Stepwise replacements in a nanobody against a DUF3786 protein

The target is a bacterial DUF3786 domain-containing protein.

Target sequence: MELSKQKNYQQSFDFACSSIQGMNLEERAKKAGANYEKGKGREKITVHFLLEPYHIQFPQIEFHSPSKKVVSLVTRILLLHYLIRADGNPLTGKWVAYKDITGGFLYAGVFARRVTEPLQRRFGKSAQSFKETGIRSGGEPVEIGDASFILQAFPYVPLQYVLWEGDEEFPPSVQLLFDASVDHYLTLEDMVVLGQVTTGRLINRSALSSDGSSCPPLCSPLAPACPAPGRDRDP

Starting nanobody, numbered sequentially rather than by an antibody scheme: EVQLVESGGGLVQPGGSLTLSCAASGFTGTFSEMAWYRQAPGKKRELVAYILVGGSSMYMKSVKGRFTISRDNAKNSVYLQMNSLRAEDTAVYYCAASSGLRGFDYWGQGTLVTVSS

Backbone model:
């Protein structure tokens, strides 16, 4: 990991921690579609991210996941940003492209390069592989294009992927779509970060054998509030 | 009751043009996705193009550059401009719309397009 990228993530995390410390945690959880528990002078929020529960213990802001030994710094940032911004606005039921979100057109090229183009390169000749990978990642199939599925990134942030295969004459295309309410939960920058995280997960999952064997999970002991010390094996 | 009604199909020569229209009635609000599908005899129904509420669109590879999908959100109407038509474009064309996030749940009865000399 580049040193400048790591410093930027740490600064974002520290700022998010400062921001949430002054907030009503029960209200944050309610507006985010998350679970809130209080007892013994502690508070816990449970947020589902990519269909897995993530527990955040307050006031220390410690992250735990039943399925992962260490919660990555980028995931911690996304969890906190989601909780901070969430306002409880219901899903509109309308899919939009990133470029059609207010202000998104300015960054559409960044979104394409970091999110959708890597998927086009990995999956563009095999819609079946994309569909199978989406299902293994917890996506629900939808019959659109050559392959499509809906992946629940956060309770109020569903993602729809649509792929059209390419061939020798025609390039493939991949779209990642958001519900039109997404700016109630994530900033434009967070949408790119979320897209990058999910793209990386889908690409890594495509390397799994049919029996589900995988590389070791990413492990990052980057934050003081990280619950597991770094015995880290980056994929 | 929500109804989608296609119009504009017919017989056209290769290289010709045709505009399909689809009007919706009985739906409160604006559809999420709107689309054109087609089905040739003996073939599976296939997605030709779709368009999002914000105007972004996608096309199947064999029609890209020749067909243009557009929509009027106020009318819940969708259109397909078909140019440079080929014999292989012969099919029944169906209008489709989604009311939410889970694929297309409203369908028209179809309009026949025949491309023949």
């Amino acid at each position: 990991m580049e040193l400048s990228k790591q410093k930027n993530y740490q600064q974002s995390f520290d700022f998010a921690c400062s921001s949430i410390q002054g907030m009503n945690l029960e209200e944050r959880a309610k507006k985010a579609g998350a679970n809130y528990e209080k007892g013994k002078g502690r508070e816990k929020i449970t947020v589902h991210f990519l269909l897995e529960p993530y527990h955040i213990q307050f006031p220390q802001i410690e992250f735990h996941s039943p399925s992962k030994k260490v919660v990555s710094l980028v995931t911690r940032i996304l969890l906190l940003h989601y909780l901070i911004r969430a306002d409880g606005n219901p899903l509109t039921g309308k899919w939009v492209a990133y470029k059609d979100i207010t202000g998104g057109f300015l960054y559409a090229g960044v979104f394409a390069r970091r999110v959708t183009e890597p998927l086009q390169r990995r999956f563009g000749k095999s819609a079946q592989s994309f569909k199978e990978t989406g299902i293994r990642s917890g996506g629900e199939p939808v019959e659109i294009g050559d392959a499509s599925f809906i992946l629940q990134a956060f309770p109020y942030v569903p993602l729809q992927y649509v792929l059209w295969e390419g061939d020798e004459e025609f390039p493939p295309s991949v779209q990642l779509l958001f519900d039109a309410s997404v700016d109630h939960y994530l900033t434009l920058e967070d949408m790119v970060v979320l897209g990058q995280v999910t793209t990386g997960r889908l690409i890594n999952r495509s390397a799994l054998s049919s029996d589900g064997s995988s590389c070791p999970p990413l492990c990052s002991p980057l934050a003081p509030a990280c619950p597991a010390p770094g015995r880290d094996r980056d994929p | 009751e929500v109804q989608l009604v296609e119009s504009g199909g017919g017989l056209v020569q290769p290289g010709g043009s045709l505009t399909l229209s689809c009007a919706a009635s009985g739906f409160t609000g604006t559809f999420s996705e709107m689309a054109w599908y087609r089905q040739a005899p003996g073939k599976k129904r296939e997605l030709v193009a779709y368009i999002l509420v914000g105007g972004s669109s996608m096309y199947m590879k064999s029609v890209k550059g020749r067909f243009t999908i557009s929509r009027d959100n106020a009318k819940n109407s969708v259109y397909l401009q078909m140019n440079s038509l080929r014999a292989e474009d012969t099919a029944v064309y169906y209008c489709a719309a989604s009311s939410g996030l889970r694929g297309f749940d409203y369908w028209g009865q179809g309009t026949l397009v025949t491309v023949s000399s």

All structures and binding outcomes described here are predictions, with no experimental measurements behind them.

Step 1 makes the replacement Y59->H in the binder's CDR2, where the tyrosine only grazes target W164. The variant ranks far worse, and the starting design remains the template, the best design so far and the basis for the next step. No reliable pose emerges for the variant. So marginal a contact does not explain the loss, although the tyrosine may help support the nanobody's own structure.

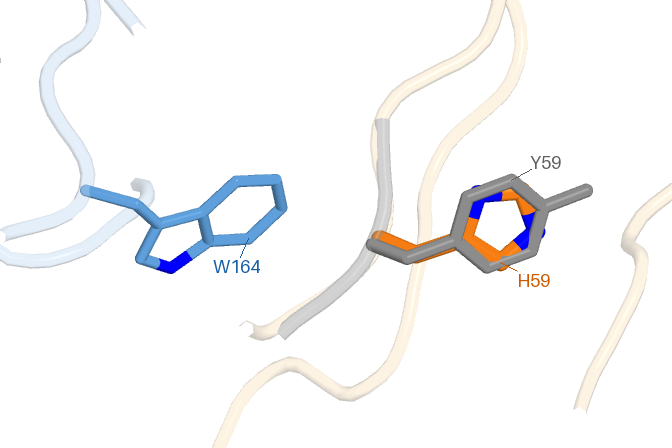
Binder Y59->H beside target W164, with the old side chain in gray, the new one in orange and the target in blue. The close-ups each come from a single predicted structure, whose polar contacts are dashed; the text counts only contacts that most of the models share.

Step 2 combines S32->K in CDR1 with L52->W in CDR2. Binder S32 hydrogen-bonds to the backbone of target G93 and W95 and rests against K94, while binder L52 lies against target V96, A97 and L177. The pair brings a large predicted loss and is discarded. The variant cannot be placed on the target with confidence. Both new side chains are bulkier and may not fit, but their effects cannot be separated.

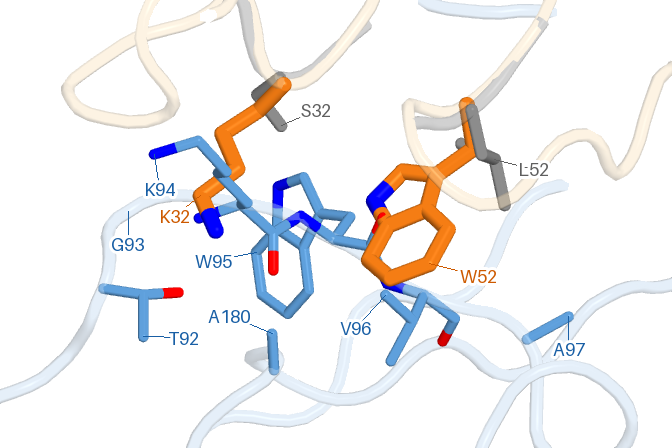
S32->K and L52->W, laid onto the template's pose, with target residues T92 to A97 and A180.

Step 3 introduces G29->D in CDR1, at a glycine with no consistent target contact. Predicted affinity increases, and the variant becomes the template. D29 forms a salt bridge with target K94, while framework Y37 loses its hydrogen bond to the backbone of target E143. The gain probably comes from giving the lysine a polar partner at a position that had no side chain.

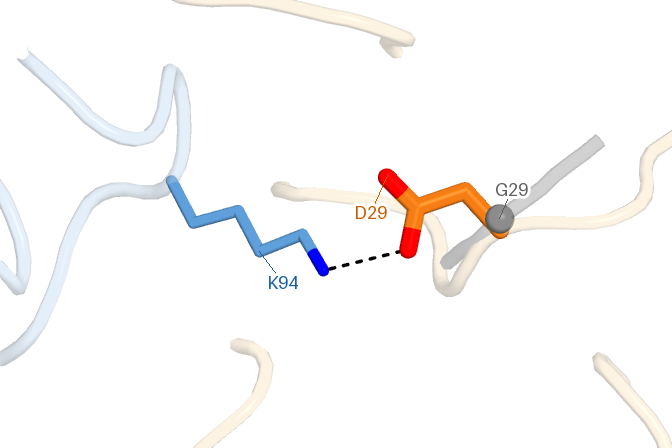
G29->D with target K94.

Step 4 pairs Y50->L in CDR2 with L101->Y in CDR3. Binder Y50 contacts target I144, V162 and W164 and hydrogen-bonds to Q175. Binder L101 lies along target G93, K94 and W95, with a backbone hydrogen bond to W95. This variant ranks better, and both replacements are carried forward. L50 only brushes target I144 and W164, whereas Y101 spreads over target L91, G93, W95, I150, P158 and D179 and hydrogen-bonds to D179. The ring's wider reach could help, as could the smaller residue at position 50, and this step does not distinguish them.

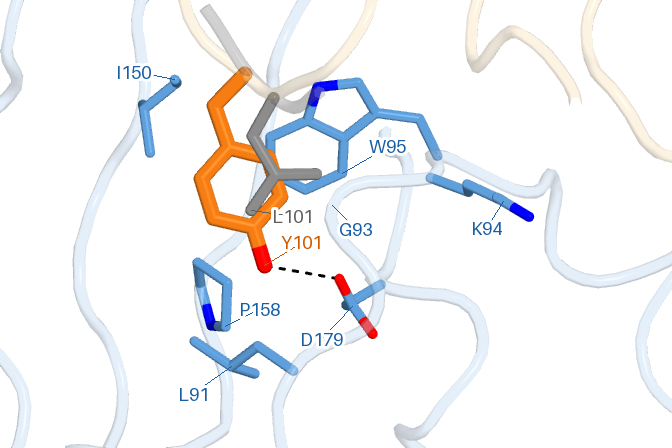
L101->Y with target L91, G93, K94, W95, I150, P158 and D179.

Step 5 makes S32->N and Y101->S together. In the template, S32 bonds to the backbone of target G93 and W95, and Y101 covers the adjoining target surface, including L91, P158 and D179. The variant is predicted to bind far more weakly and is dropped. Its binding mode is uncertain. Asparagine may disturb the backbone bonds, serine may leave the tyrosine's surface uncovered, or both may contribute.

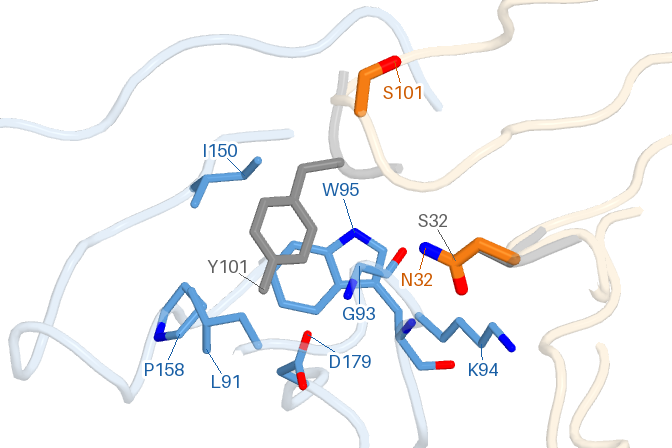
S32->N and Y101->S, laid onto the template's pose, with target residues including G93, W95, P158 and D179.

Step 6 tests D105->Q in CDR3, where the aspartate has no stable contact with the target. The ranking is essentially unchanged, and the template is kept. Q105 also finds no partner, although binder R102 now rests against target E140. The charge at position 105 appears to matter little.

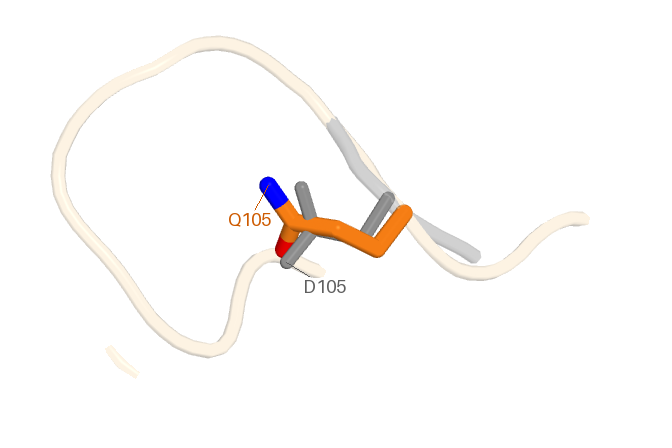
D105->Q, with no target residue near enough to draw.

Step 7 makes M58->N in CDR2, at a methionine lying against target W164 and Q175. Predicted affinity decreases sharply, so methionine stays. N58 still touches W164 and adds a hydrogen bond to Q175. That bond seems a poor exchange for a long, flexible, nonpolar side chain beside the tryptophan, perhaps because an amide must shed water to sit there.

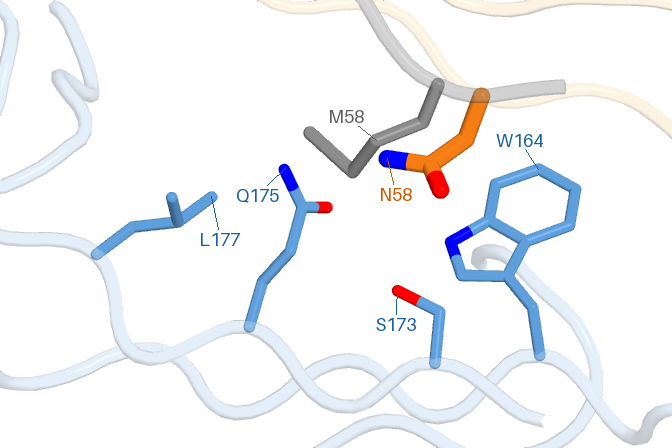
M58->N with target W164, S173, Q175 and L177.

Step 8 introduces V53->D in CDR2, where the valine lightly touches target K94, W95 and V96. The variant ranks far worse and is set aside. D53 only skims K94 and forms no salt bridge with it. Elsewhere, binder T30 gains a hydrogen bond to target K94, and binder K61 loses its salt bridge with target D167. An unpaired carboxylate at this partly nonpolar site may be costly and may shift the binder.

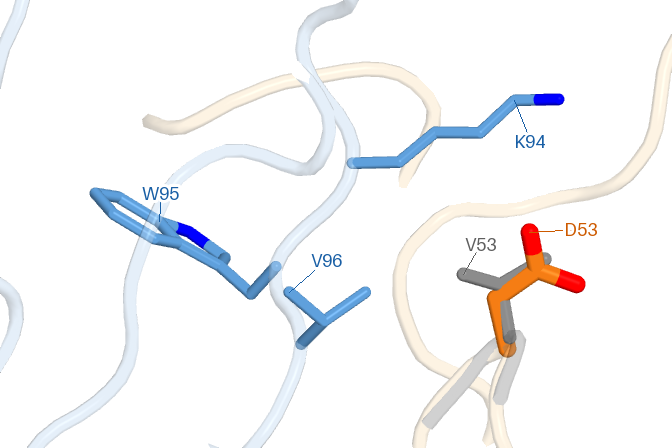
V53->D with target K94, W95 and V96.

Step 9 makes E33->M in CDR1, where the glutamate sits against target W95. The result is a predicted gain, and M33 enters the template. The methionine keeps the W95 contact and also reaches target I144, which binder F104 no longer contacts. A nonpolar chain probably suits the space between tryptophan and isoleucine better than a charged one does.

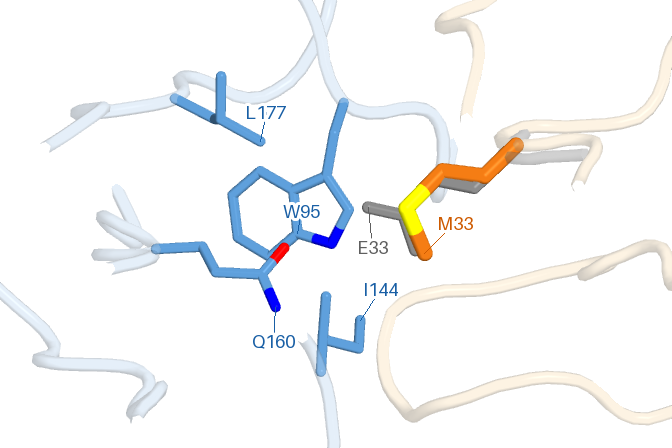
E33->M with target W95, I144, Q160 and L177.

Step 10 tests S99->E in CDR3, at a serine in glancing contact with target G93. Predicted affinity holds about level, and the serine is retained. E99 touches G93 just as lightly, suggesting that the added length and charge are accommodated in solvent.

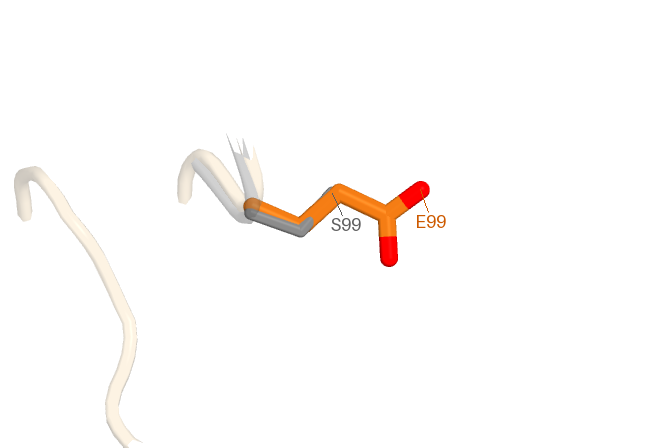
S99->E, with no target residue within drawing range.

Step 11 applies Y101->L, restoring the starting residue. The tyrosine contacts target L91, G93, W95, P158 and D179, with a hydrogen bond to D179 and a backbone hydrogen bond to W95. The two designs rank about equally, so Y101 stays. L101 lies along target G93, K94 and W95 and keeps the backbone bond, while binder F104 regains target I144. The contacts shared by both residues may therefore be the important ones. This cautions against crediting tyrosine alone for step 4, although the template has since acquired M33.

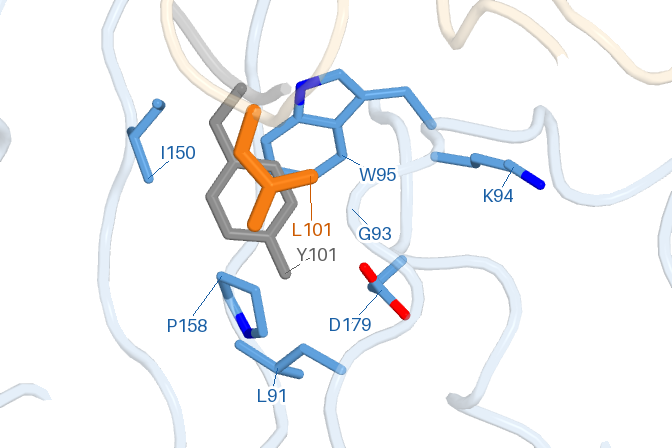
Y101->L with target L91, G93, K94, W95, I150, P158 and D179.

Step 12 repeats D105->Q on the template that now carries M33, where D105 still lacks a steady target partner. There is no appreciable predicted gain or loss, and the replacement is not adopted. Q105 makes no lasting contact either, and binder M58 picks up target V162. Position 105 again behaves as though it lies outside the interface.

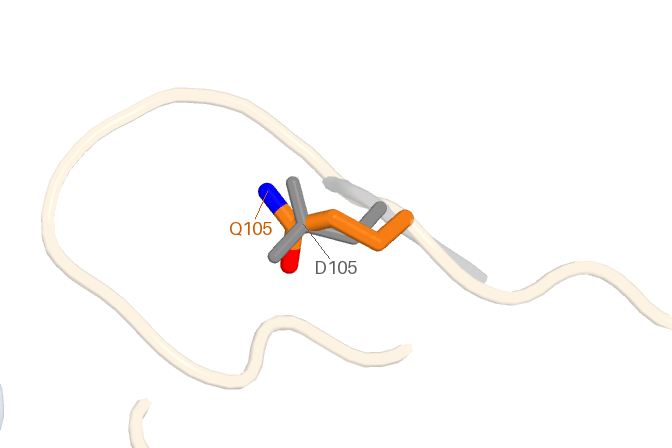
D105->Q, with no target residue close enough to appear.

Step 13 makes V53->I, at the valine that grazes target K94, W95 and V96. The variant is predicted to bind about as tightly as the template, which is kept. I53 settles against K94, while binder M58 loses contact with target L177. Taken with step 8, this suggests that the site accepts a slightly larger nonpolar residue much more readily than a negative charge.

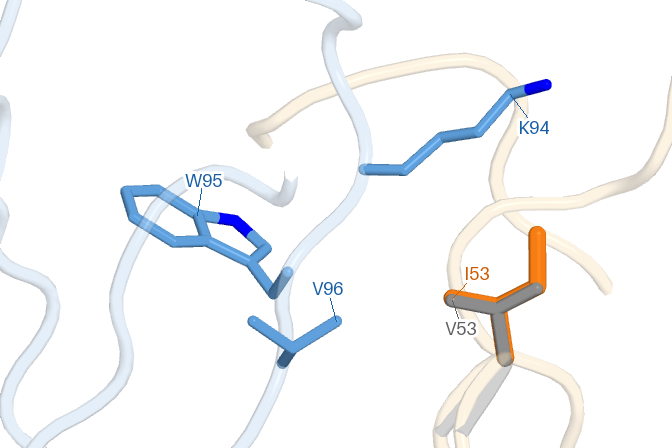
V53->I with target K94, W95 and V96.

Step 14 introduces D29->N at the aspartate that forms a salt bridge with target K94. The ranking hardly moves, and D29 remains. N29 hydrogen-bonds to the same lysine. Because a neutral amide serves about as well, the benefit in step 3 seems to come from a polar contact with K94 and need not involve a full charge.

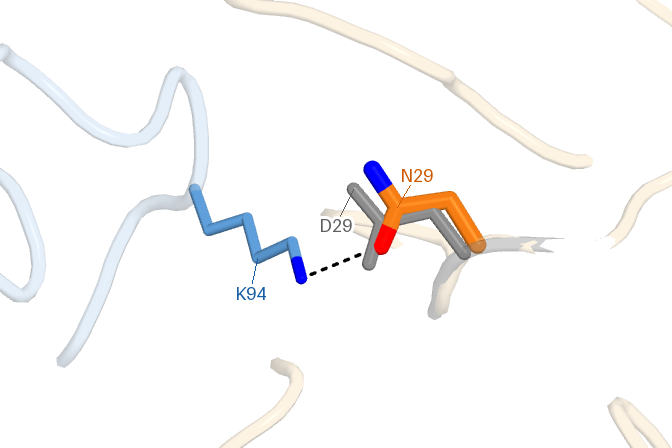
D29->N with target K94.

Step 15 combines R102->M and G103->M in CDR3. Binder R102 lies against target E140 and forms a salt bridge with it, and binder G103 brushes target V142 and I144. Predicted affinity decreases, and neither replacement is kept. M102 touches E140 and V142 but cannot pair charges, M103 has no consistent contact, and binder M58 loses target L177. The missing salt bridge is a plausible cause, but so is the loss of glycine's flexibility in the loop.

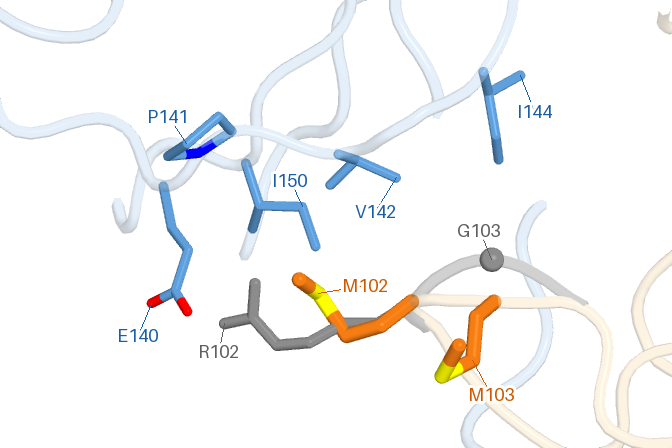
R102->M and G103->M with target E140, P141, V142, I144 and I150.

Step 16 makes S32->D, at the serine that rests on target K94 and hydrogen-bonds to the backbone of G93 and W95. The variant ranks worse, leaving the template as it was. D32 keeps the K94 contact and the W95 bond but loses the bond to G93. Binder Y101 also loses its backbone bond to target W95, and binder M58 parts from target L177. Closer contacts of binder L50 with target W164 and binder V53 with target K94 apparently do not compensate. Serine's small hydroxyl can both donate and accept hydrogen bonds, which probably suits this backbone better than a carboxylate that can only accept them.

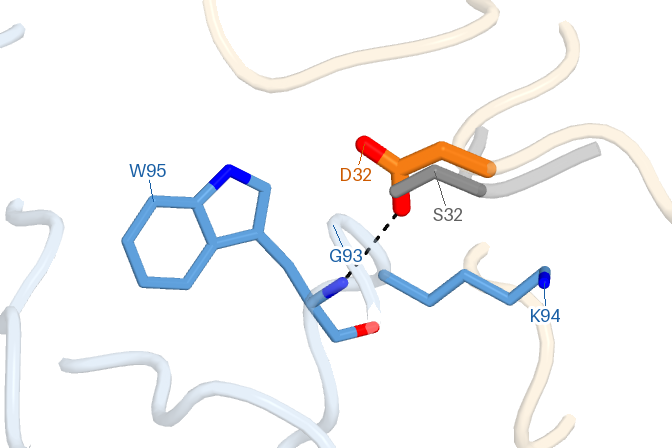
S32->D with target G93, K94 and W95.

Step 17 tests M58->L, where the methionine now spans target W164, Q175 and L177. The variant is predicted to bind more weakly and is not retained. L58 contacts W164 and Q175 but no longer L177. The loss is milder than that with asparagine on an earlier template, suggesting that nonpolar character helps here and that methionine's unbranched reach also matters.

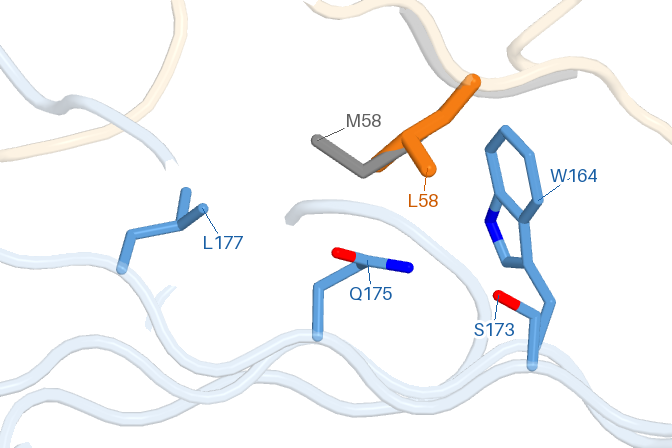
M58->L with target W164, S173, Q175 and L177.

The best design overall is the template established in step 9, which carries G29->D, E33->M, Y50->L and L101->Y. It ranks far better than the starting nanobody, and its interface is predicted with confidence.

Final sequence: EVQLVESGGGLVQPGGSLTLSCAASGFTDTFSMMAWYRQAPGKKRELVALILVGGSSMYMKSVKGRFTISRDNAKNSVYLQMNSLRAEDTAVYYCAASSGYRGFDYWGQGTLVTVSS

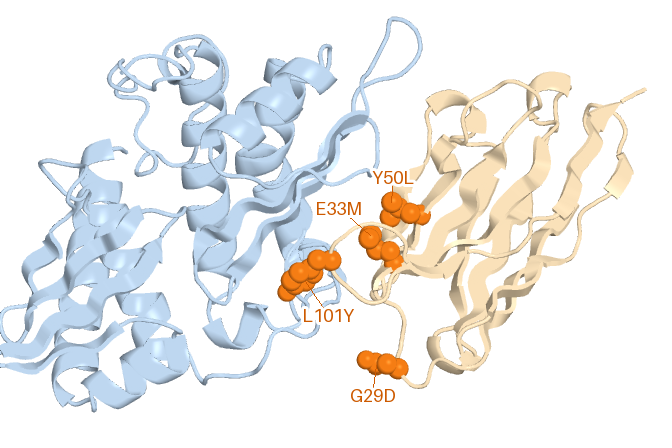
The whole final complex, with the target in pale blue, the binder in pale orange and the side chains that differ from the start as orange spheres.

The predictions favor a binder that fits closely along the target segment from G93 to V96. On the binder, this means a small serine at 32 to bond with the target backbone, a nonpolar methionine at 33 between target W95 and I144, and aspartate or asparagine at 29 to meet target K94. At binder position 101, tyrosine and leucine do about equally well, each lying against target W95 and making a backbone hydrogen bond to it. Methionine is the preferred residue of those tried at 58, where it covers target W164, Q175 and L177.

The modelled interface also sets binder L52 against target V96 and L177, and binder L47 against target W164. Polar links join binder S56 to target D100, binder K61 to target D167 and binder R102 to target E140. None of these binder residues is varied alone, so their individual worth is uncertain, as is that of L50.

The predictions disfavor aspartate at binder positions 32 and 53, asparagine or leucine at 58, and histidine in place of Y59, despite that tyrosine's slight contact. They also disfavor the paired changes that enlarge 32 and 52, put asparagine at 32 with serine at 101, or put methionine at both 102 and 103. The replacements tried at 99 and 105 make little difference. Overall, they favor nonpolar side chains of suitable reach beside the target's W95 and W164, and well-placed polar partners for its exposed backbone and charged residues.